# Substitutions in a minibinder against a LytTR family regulator

A phenylalanine at the very end of the target chain is the most distinctive residue of this site. It follows a helix that mixes hydrophobic side chains with long, charged ones. The target is a LytTR family transcriptional regulator from Paenibacillus, or possibly one domain of it, and the binder is a helical minibinder of 89 residues. All structures and outcomes here are computed, not measured, and real binding may differ.

Target sequence: MMMTVLKLCADGSTELACISLLDVDYMEIEGRKIVYHVDQAKYRHISTLSELEEHLAAQGFDMLDKTNLVNLNRVASFDDTQGKVYFQDPVTSSSKYATVALIKQKLIRREMLHSAAAHIREILKRIKLNELKQRIMEF

Starting binder: SIDLEKLRKLKAELEEVAEAVKNGDITFYGFILLDKIKDVKEYLPPEELQEIMREWKAGLEEGKTEEERRQAVINTVEEVLEKVEEILQ

Predicted starting complex, target first:
Amino acid sequence: MMMTVLKLCADGSTELACISLLDVDYMEIEGRKIVYHVDQAKYRHISTLSELEEHLAAQGFDMLDKTNLVNLNRVASFDDTQGKVYFQDPVTSSSKYATVALIKQKLIRREMLHSAAAHIREILKRIKLNELKQRIMEF
Amino acid sequence: SIDLEKLRKLKAELEEVAEAVKNGDITFYGFILLDKIKDVKEYLPPEELQEIMREWKAGLEEGKTEEERRQAVINTVEEVLEKVEEILQ
């Protein structure tokens, strides 16, 4: 019985880990979070999107709005009028979506002007690359 | 005096980035590299580091394919490693 958790490292950092519940010695509550004790190691339950983002960014996840964490590899379309990304194309009345913050919508529209035929996944990737370029320039 | 033990640890971390970026997300590892460069900044001559950063930005701008842009990240981390190795010798 496997569970994805955060290993609490001695230096105060955390690492994504997978543990077996059969190996857990005991659990307890620390600071309103479930903590799992396995031998001399300590693991914490994952409970926030920010914790997940820190560890899933390399897999293509990004926050498109303050309340979501979106797998950008699964985005199929963007509704520019309502500021939503969808995970299927064509979109139907039952299609699930994630909201996009206004500042990111503005960036998407700007990139669409430069690459009108580009798929939304490529546009989102380019936005992240441009953010990196800006950070390098500001160094 | 220079904290050589800390610098050796930073060198190892940069080597990990150099290896990981070969098959990883270039934007994610670009942000990681930028953080590591901030950590080594105090050990490197400022003029040399600024030239490395200009070359990085130029390489990302000029890259027409994802692989050309990946090479820009690889080149940057390798240049930083060369400077760190010069200090450790």
């Amino acid at each position: 019985m496997m569970m994805t958790v955060l290993k609490l490292c001695a230096d105060g950092s955390t690492e994504l880990a997978c543990i077996s519940l059969l190996d857990v010695d005991y659990m307890e509550i620390e600071g309103r979070k479930i903590v799992y004790h396995v031998d001399q190691a300590k693991y914490r339950h994952i409970s926030t999107l920010s914790e997940l983002e820190e560890h899933l960014a390399a897999q293509g996840f990004d926050m498109l709005d303050k309340t979501n964490l979106v797998n950008l590899n699964r985005v199929a379309s963007f509704d520019d009028t309502q500021g939503k990304v969808y995970f299927q194309d064509p979109v139907t009345s039952s299609s699930k979506y994630a909201t996009v913050a206004l500042i990111k919508q503005k960036l998407i529209r700007r990139e669409m002007l430069h690459s009108a035929a580009a798929h939304i996944r490529e546009i989102l990737k380019r936005i992240k690359l441009n953010e990196l370029k800006q950070r390098i320039m500001e160094f | 005096s220079i904290d050589l033990e800390k610098l050796r640890k930073l060198k190892a971390e940069l080597e990990e980035v150099a290896e990981a970026v070969k098959n990883g997300d270039i934007t994610f590892y670009g942000f990681i590299l930028l953080d590591k460069i901030k950590d080594v900044k105090e050990y490197l001559p400022p003029e040399e580091l600024q030239e490395i950063m200009r070359e990085w930005k130029a390489g990302l701008e000029e890259g027409k394919t994802e692989e050309e842009r990946r090479q820009a990240v690889i080149n940057t981390v390798e240049e930083v490693l060369e400077k760190v190795e010069e200090i450790l010798q």

Initially, binder helices 2 and 3 lie against the target from Lys128 to Phe139, and helix 2 also reaches target Ala57 and Ala58. Each step modifies the reference, meaning the best design so far, and is compared with it. All substitutions are in the binder.

## 1. Met53Tyr

Met53, in binder helix 3, rests against target Ile136 and Phe139. Tyrosine here is expected to hurt and is not kept. It touches the same pair, but binder Ile37, Lys41 and Leu49 lose contact with Phe139, suggesting that a rigid ring disturbs packing that flexible methionine allows.

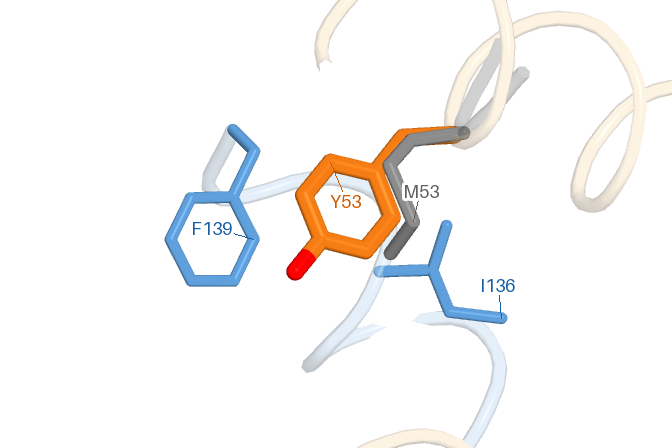
Met53Tyr beside target Ile136 and Phe139, with the old binder overlaid on the new pose, the old side chain gray, the new one orange and target residues blue. In every panel, a dashed line is a polar contact in that particular model; the text goes by what most predictions agree on, which may be fewer bonds.

## 2. Phe28Gly

Phe28, in helix 2, lies against target Ala57 and Ala58. With glycine, predicted affinity increases, and this design becomes the reference. Gly28 only grazes the alanines, while binder Lys9 gains a salt bridge to target Asp11 and binder Thr27 reaches Leu132. Removing the ring probably lets the binder settle more closely.

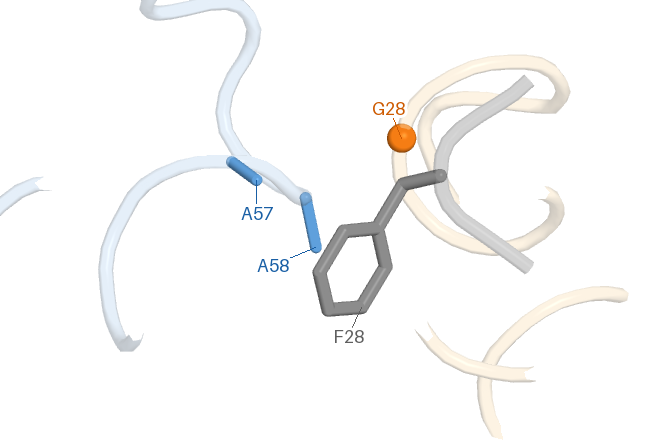
Phe28Gly opposite target Ala57 and Ala58.

## 3. Asp25Ile, Gly28Met and Leu49Phe

Loop residue Asp25 touches target Ala58, Gly28 faces both alanines, and Leu49 in helix 3 meets target Phe139. Predicted affinity decreases sharply, so the reference stands. Ile25 makes only faint contact, Met28 presses on the alanines, Gly60 and Lys128, and Phe49 retains Phe139 while binder Ile37 and Lys41 lose it. Crowding at either patch could be responsible.

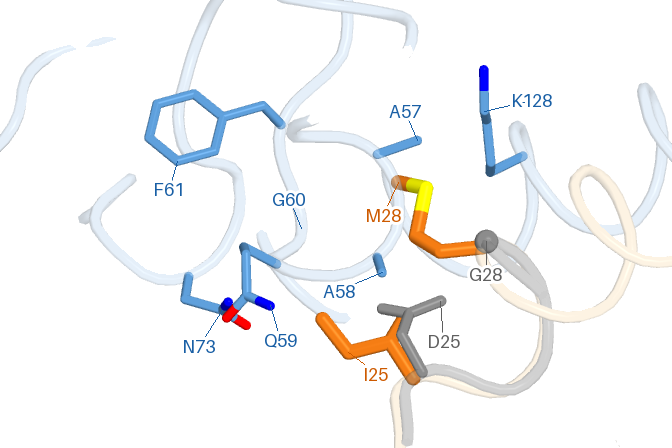
Gly28Met and Asp25Ile near target Ala57 to Phe61, Asn73 and Lys128.

## 4. Lys9Thr, Trp56Gln and Arg69Ala

Lys9 in helix 1 pairs with target Asp11 and hydrogen-bonds to Ser13. Trp56 in helix 3 covers target Ile136, and Arg69 in helix 4 brushes Leu129. The set is expected to hurt greatly and is dropped. The binder can no longer be placed reliably, perhaps because it loses both a charge pair and a large hydrophobic surface.

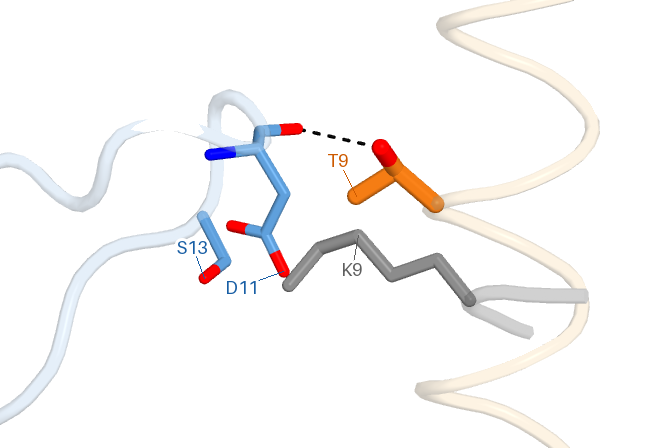
Lys9Thr with target Asp11 and Ser13.

## 5. Asp25Gln, Ile37Val and Lys57Leu

Asp25, Ile37 (helix 2) and Lys57 (helix 3) touch target Ala58, Phe139 and Met137, respectively. Predicted affinity is essentially unchanged, and the reference stays. Gln25 forms a backbone hydrogen bond with Ala58, Val37 keeps Phe139, and Leu57 adds target Lys133. The extra contacts bring no evident net benefit.

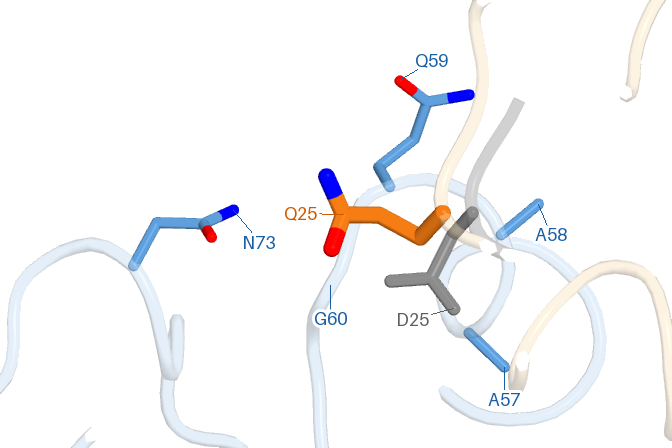
Asp25Gln beside target Ala57 to Gly60 and Asn73.

## 6. Asp25His, Trp56Ser and Leu60Phe

Asp25 meets target Ala58, while Trp56 and Leu60 in helix 3 meet target Ile136 and Lys133. A large decrease in predicted affinity rules this variant out. No dependable binding arrangement emerges. Losing the tryptophan ring is a plausible cause shared with step 4, though neither step isolates it.

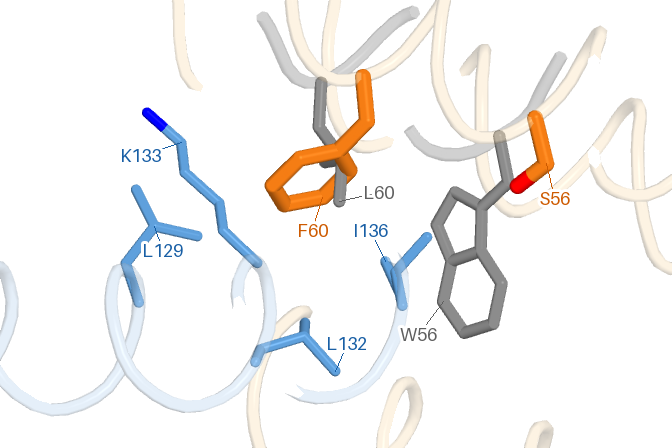
Leu60Phe and Trp56Ser with target Leu129, Leu132, Lys133 and Ile136.

## 7. Lys9Tyr, Met53Trp and Leu60Gln

Lys9 engages target Asp11 and Ser13, Met53 lies on Ile136 and Phe139, and Leu60 touches Lys133. These substitutions are expected to hurt severely and are discarded. The binder's position becomes uncertain. A ring at position 53 may again fit poorly, but the other changes could matter as much.

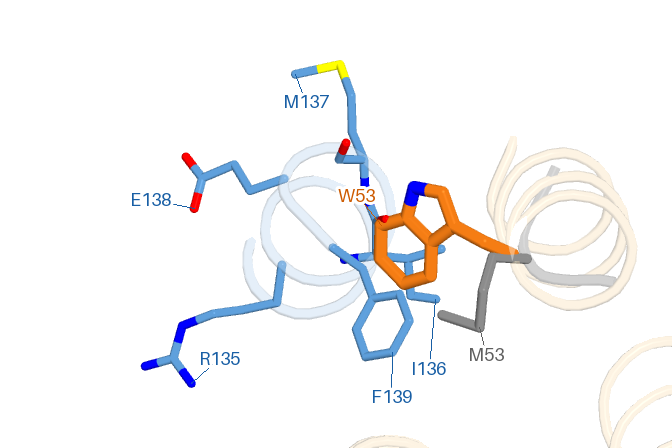
Met53Trp, overlaid on the earlier design's pose, near target Arg135 to Phe139.

## 8. Asn23Thr

Asn23, in helix 1, has no consistent contact with the target. Predicted affinity holds level, and the change is not adopted. Threonine also finds no steady partner, which probably explains the indifference, although binder Lys9 and Met53 lose some packing.

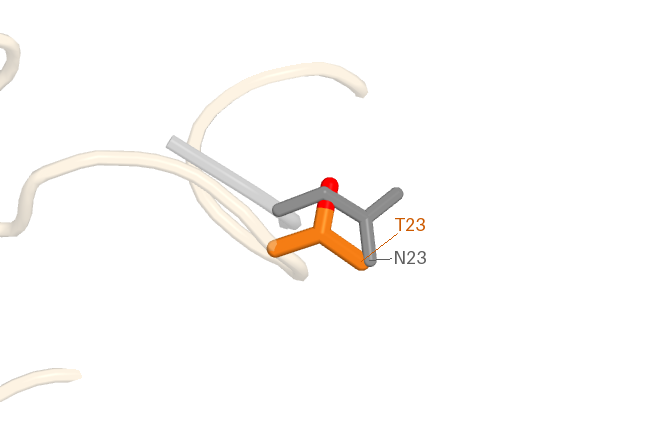
Asn23Thr, with no target residue near enough to draw.

## 9. Phe31Tyr, Ile32Val and Leu60Ala

In helix 2, Phe31 lies across target Lys128, Glu131 and Leu132, and Ile32 touches Ala58; binder Leu60 meets Lys133. Predicted affinity decreases steeply, leaving the reference in place. The modelled complex is too uncertain to interpret, but trimming two hydrophobic side chains while adding a hydroxyl may weaken the nonpolar face.

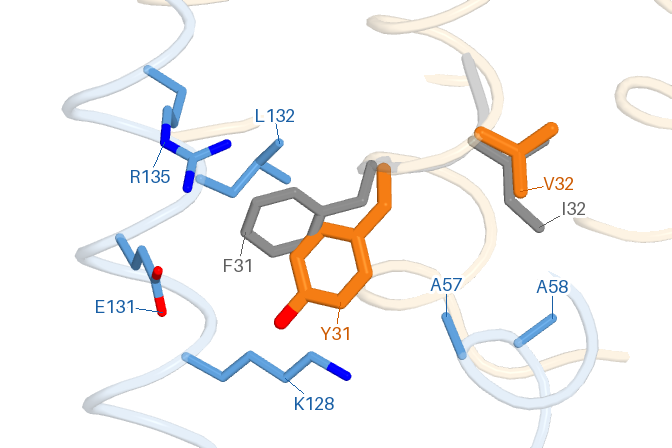
Phe31Tyr and Ile32Val, overlaid on the earlier design's pose, near target Ala58, Lys128, Glu131 and Leu132.

## 10. Glu13Gln, Glu16Lys and Arg69Leu

Glu13 and Glu16 in helix 1 lack steady target partners, and Arg69 skims target Leu129. The combination is expected to help and becomes the reference. Gln13 hydrogen-bonds to the backbone of target Asp11, and Lys16 forms salt bridges with target Asp11 and Glu15, although binder Lys9 gives up its own. Leu69 remains peripheral. Removing negative charge opposite an acidic patch is the likeliest explanation, but the individual contributions are unresolved.

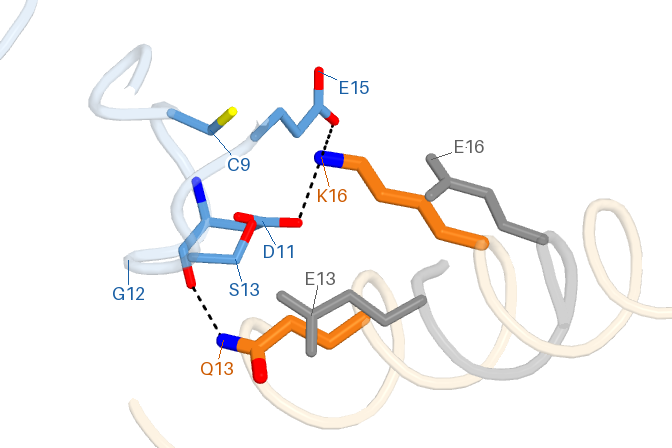
Glu13Gln and Glu16Lys facing target Asp11, Ser13 and Glu15.

## 11. Lys9Arg, Ala20Gly and Lys57Leu

Lys9 touches target Asp11, Ala20 in helix 1 has no regular partner, and Lys57 lies on target Ile136 and Met137. Predicted affinity increases, and all three are carried forward. Arg9 keeps Asp11, Gly20 stays unengaged, and Leu57 adds Lys133; binder Lys16 also gains a hydrogen bond to target Ser13. Leucine may suit these largely nonpolar surroundings, though it was also part of the neutral step 5.

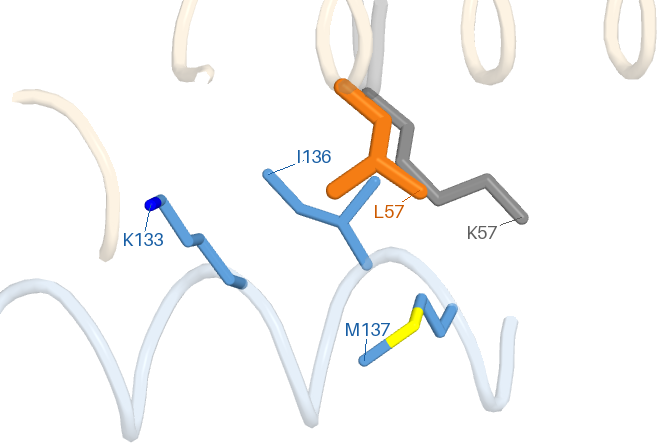
Lys57Leu among target Lys133, Ile136 and Met137.

## 12. Thr27Glu, Leu57Lys and Leu69Val

Thr27 in helix 2 contacts target Lys128 and Leu132, Leu57 spans Lys133, Ile136 and Met137, and Leu69 grazes Leu129. The changes are expected to hurt substantially and are rejected. Glu27 trades Leu132 for Leu129, Lys57 retains only Met137, and Val69 remains marginal. Placing charges against hydrophobic parts of the target helix may account for the loss.

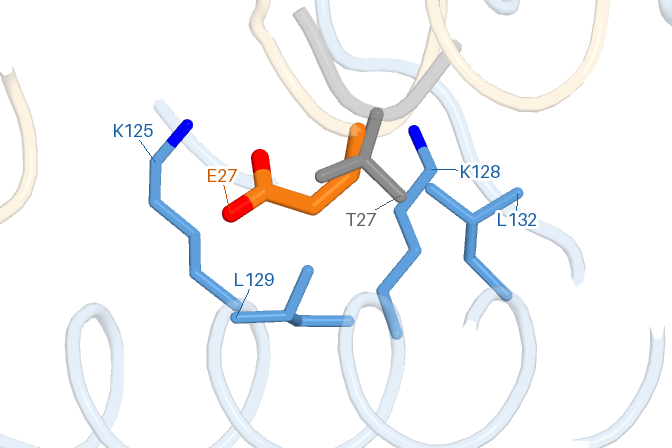
Thr27Glu near target Lys125, Lys128, Leu129 and Leu132.

## 13. Gln13Arg, Asp25Glu and Gly28Glu

Gln13 and Asp25 hydrogen-bond to the target backbone at Asp11 and Ala58, respectively, and Gly28 lightly contacts Ala57, Ala58 and Lys128. Predicted affinity decreases markedly, and nothing is retained. There is no trustworthy placement to inspect, although a long side chain at position 28 could restore the crowding inferred in step 2.

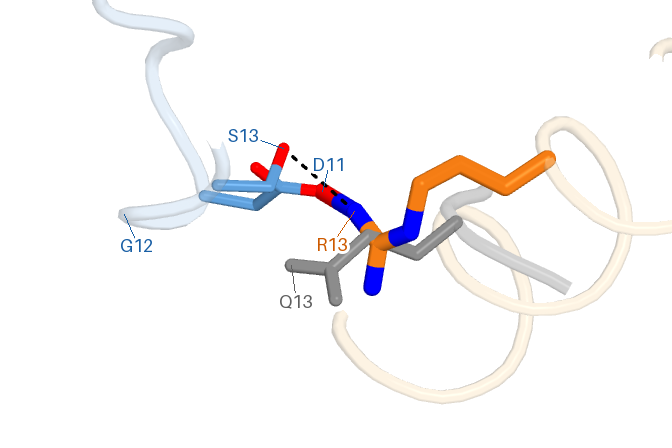
Gln13Arg with target Asp11, Gly12 and Ser13.

## 14. Phe31Gln

Binder Phe31 covers target Lys128, Glu131, Leu132 and Arg135. Glutamine is expected to make little difference, so phenylalanine stays. Gln31 makes only glancing contacts, but binder Asp25 and Asp35 gain salt bridges to Lys128 and Arg135, and binder Leu34 reaches Leu132. These may compensate for the missing ring.

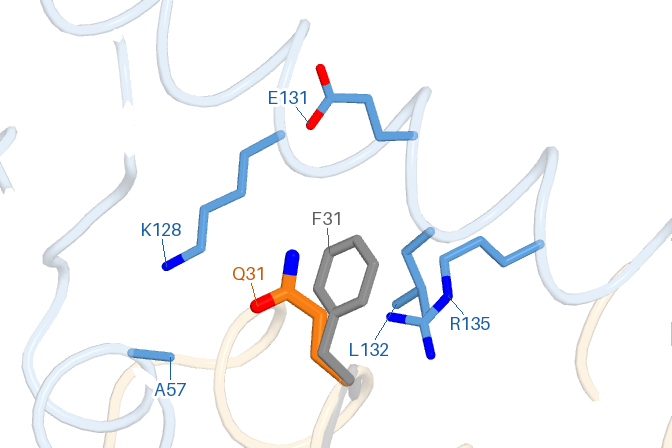
Phe31Gln beside target Ala57, Lys128, Glu131, Leu132 and Arg135.

## 15. Phe31Leu, Lys38Val and Trp56Tyr

Phe31 lies along the target helix, Lys38 in helix 2 flanks Phe139, and Trp56 covers Leu132 and Ile136. Predicted affinity decreases greatly, and the set is dropped. Leu31 keeps only Leu132 and Arg135, Val38 loses Phe139, and Tyr56 loses Leu132. Since position 31 tolerates glutamine, shorter reach at 38 or 56 seems the likelier cause.

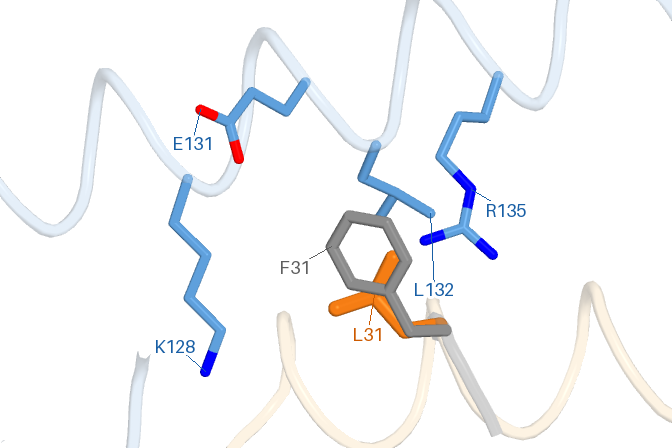
Phe31Leu against target Lys128, Glu131, Leu132 and Arg135.

## 16. Arg9Lys

Binder Arg9 rests against target Asp11. Restoring lysine leaves predicted affinity about the same, and the reference keeps arginine. Lysine preserves both the contact and the positive charge, suggesting that the gain in step 11 owes more to Lys57Leu, Ala20Gly or both.

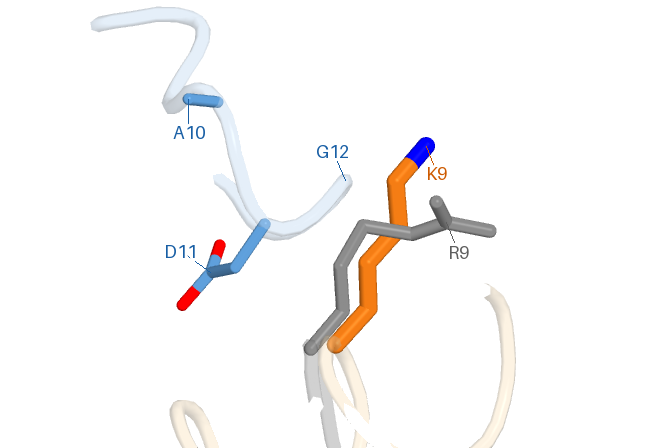
Arg9Lys next to target Ala10, Asp11 and Gly12.

## 17. Gln13Arg

Binder Gln13 touches target Ser13 and hydrogen-bonds to the backbone of Asp11. Arginine alone is expected to hurt and is not kept. It only skims those residues, and binder Lys16 loses its hydrogen bond to Ser13. Fit appears to matter more here than added positive charge.

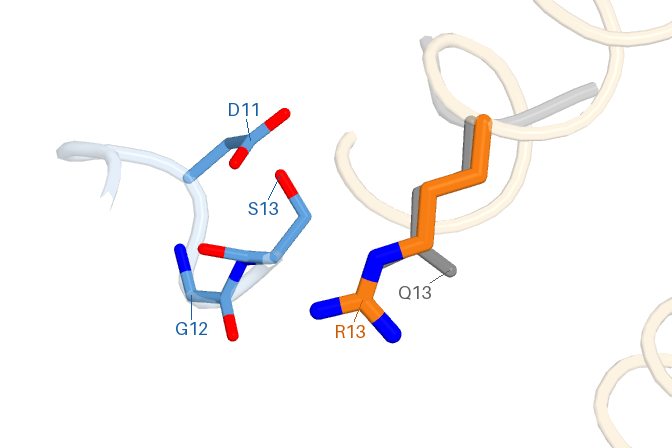
Gln13Arg opposite target Asp11, Gly12 and Ser13.

## 18. Arg8Lys, Gln13Arg and Asp25Glu

Arg8 in helix 1 has no stable target contact, Gln13 engages target Asp11 and Ser13, and Asp25 lies along target Ala58 to Gly60. The decrease in predicted affinity is large, and the reference stands. Lys8 remains unengaged, Arg13 keeps the backbone bond and forms a salt bridge with Asp11, and Glu25 adds a hydrogen bond to target Asn73. However, binder Lys16 loses its bonds to Asp11 and Ser13. Arginine may compete with Lys16, though the contacts do not fully explain so large a loss.

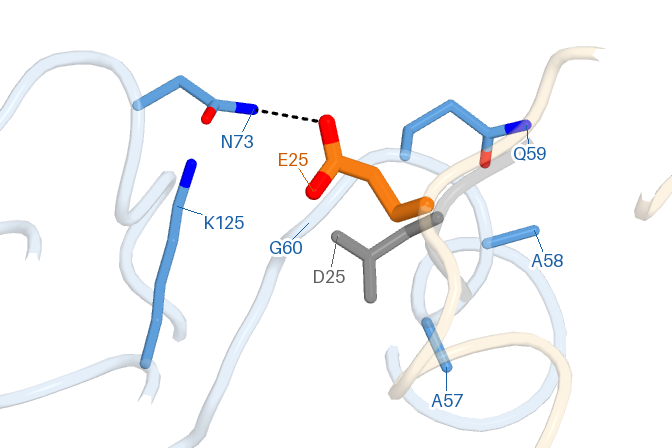
Asp25Glu near target Ala57 to Gly60, Asn73 and Lys125.

## 19. Asp25Gly, Lys41Met and Glu62Asp

Asp25 shares a backbone hydrogen bond with target Ala58, Lys41 in helix 2 borders Phe139, and loop residue Glu62 brushes Lys133. Together the substitutions are expected to hurt badly, and they are discarded. The prediction settles on no clear binding mode. Glycine might loosen the loop, but the cause is unresolved.

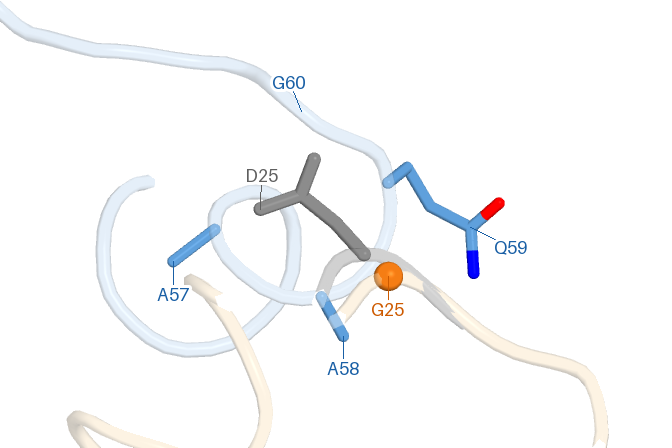
Asp25Gly, overlaid on the earlier design's pose, beside target Ala57 to Gly60.

## Final design and target preferences

The best design is the reference from step 11, with predicted affinity far above that of the start. It carries Lys9Arg, Glu13Gln, Glu16Lys, Ala20Gly, Phe28Gly, Lys57Leu and Arg69Leu, and its interface is modelled with confidence.

Final binder: SIDLEKLRRLKAQLEKVAEGVKNGDITGYGFILLDKIKDVKEYLPPEELQEIMREWLAGLEEGKTEEELRQAVINTVEEVLEKVEEILQ

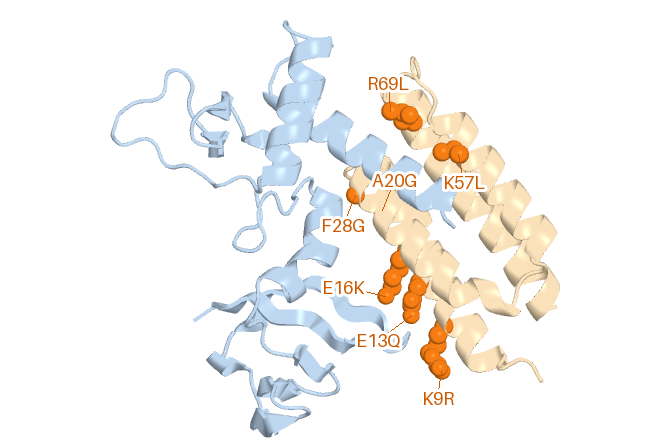
The final complex, with the target pale blue, the binder pale orange and side chains that differ from the start as orange spheres.

The predictions favor a nonpolar cradle for target Phe139, built from binder Leu34, Ile37, Leu49, a flexible Met53 and the long side chains of Lys38 and Lys41. Along the adjoining target helix, they favor hydrophobic Trp56, Leu57 and Leu60, together with small, uncharged Thr27. Position 31 accepts phenylalanine or glutamine.

Opposite target Ala57 and Ala58, the predictions favor glycine at binder position 28, with the backbone of residue 25 bonding nearby. At the acidic patch of target Asp11 and Glu15, they favor neutral Gln13, positive Lys16 and either arginine or lysine at position 9.

Single substitutions argue against phenylalanine at 28, tyrosine at 53 and arginine at 13. The predictions also disfavor shrinking Trp56, replacing Leu60 or placing a charge at 27, although that evidence comes only from combined changes.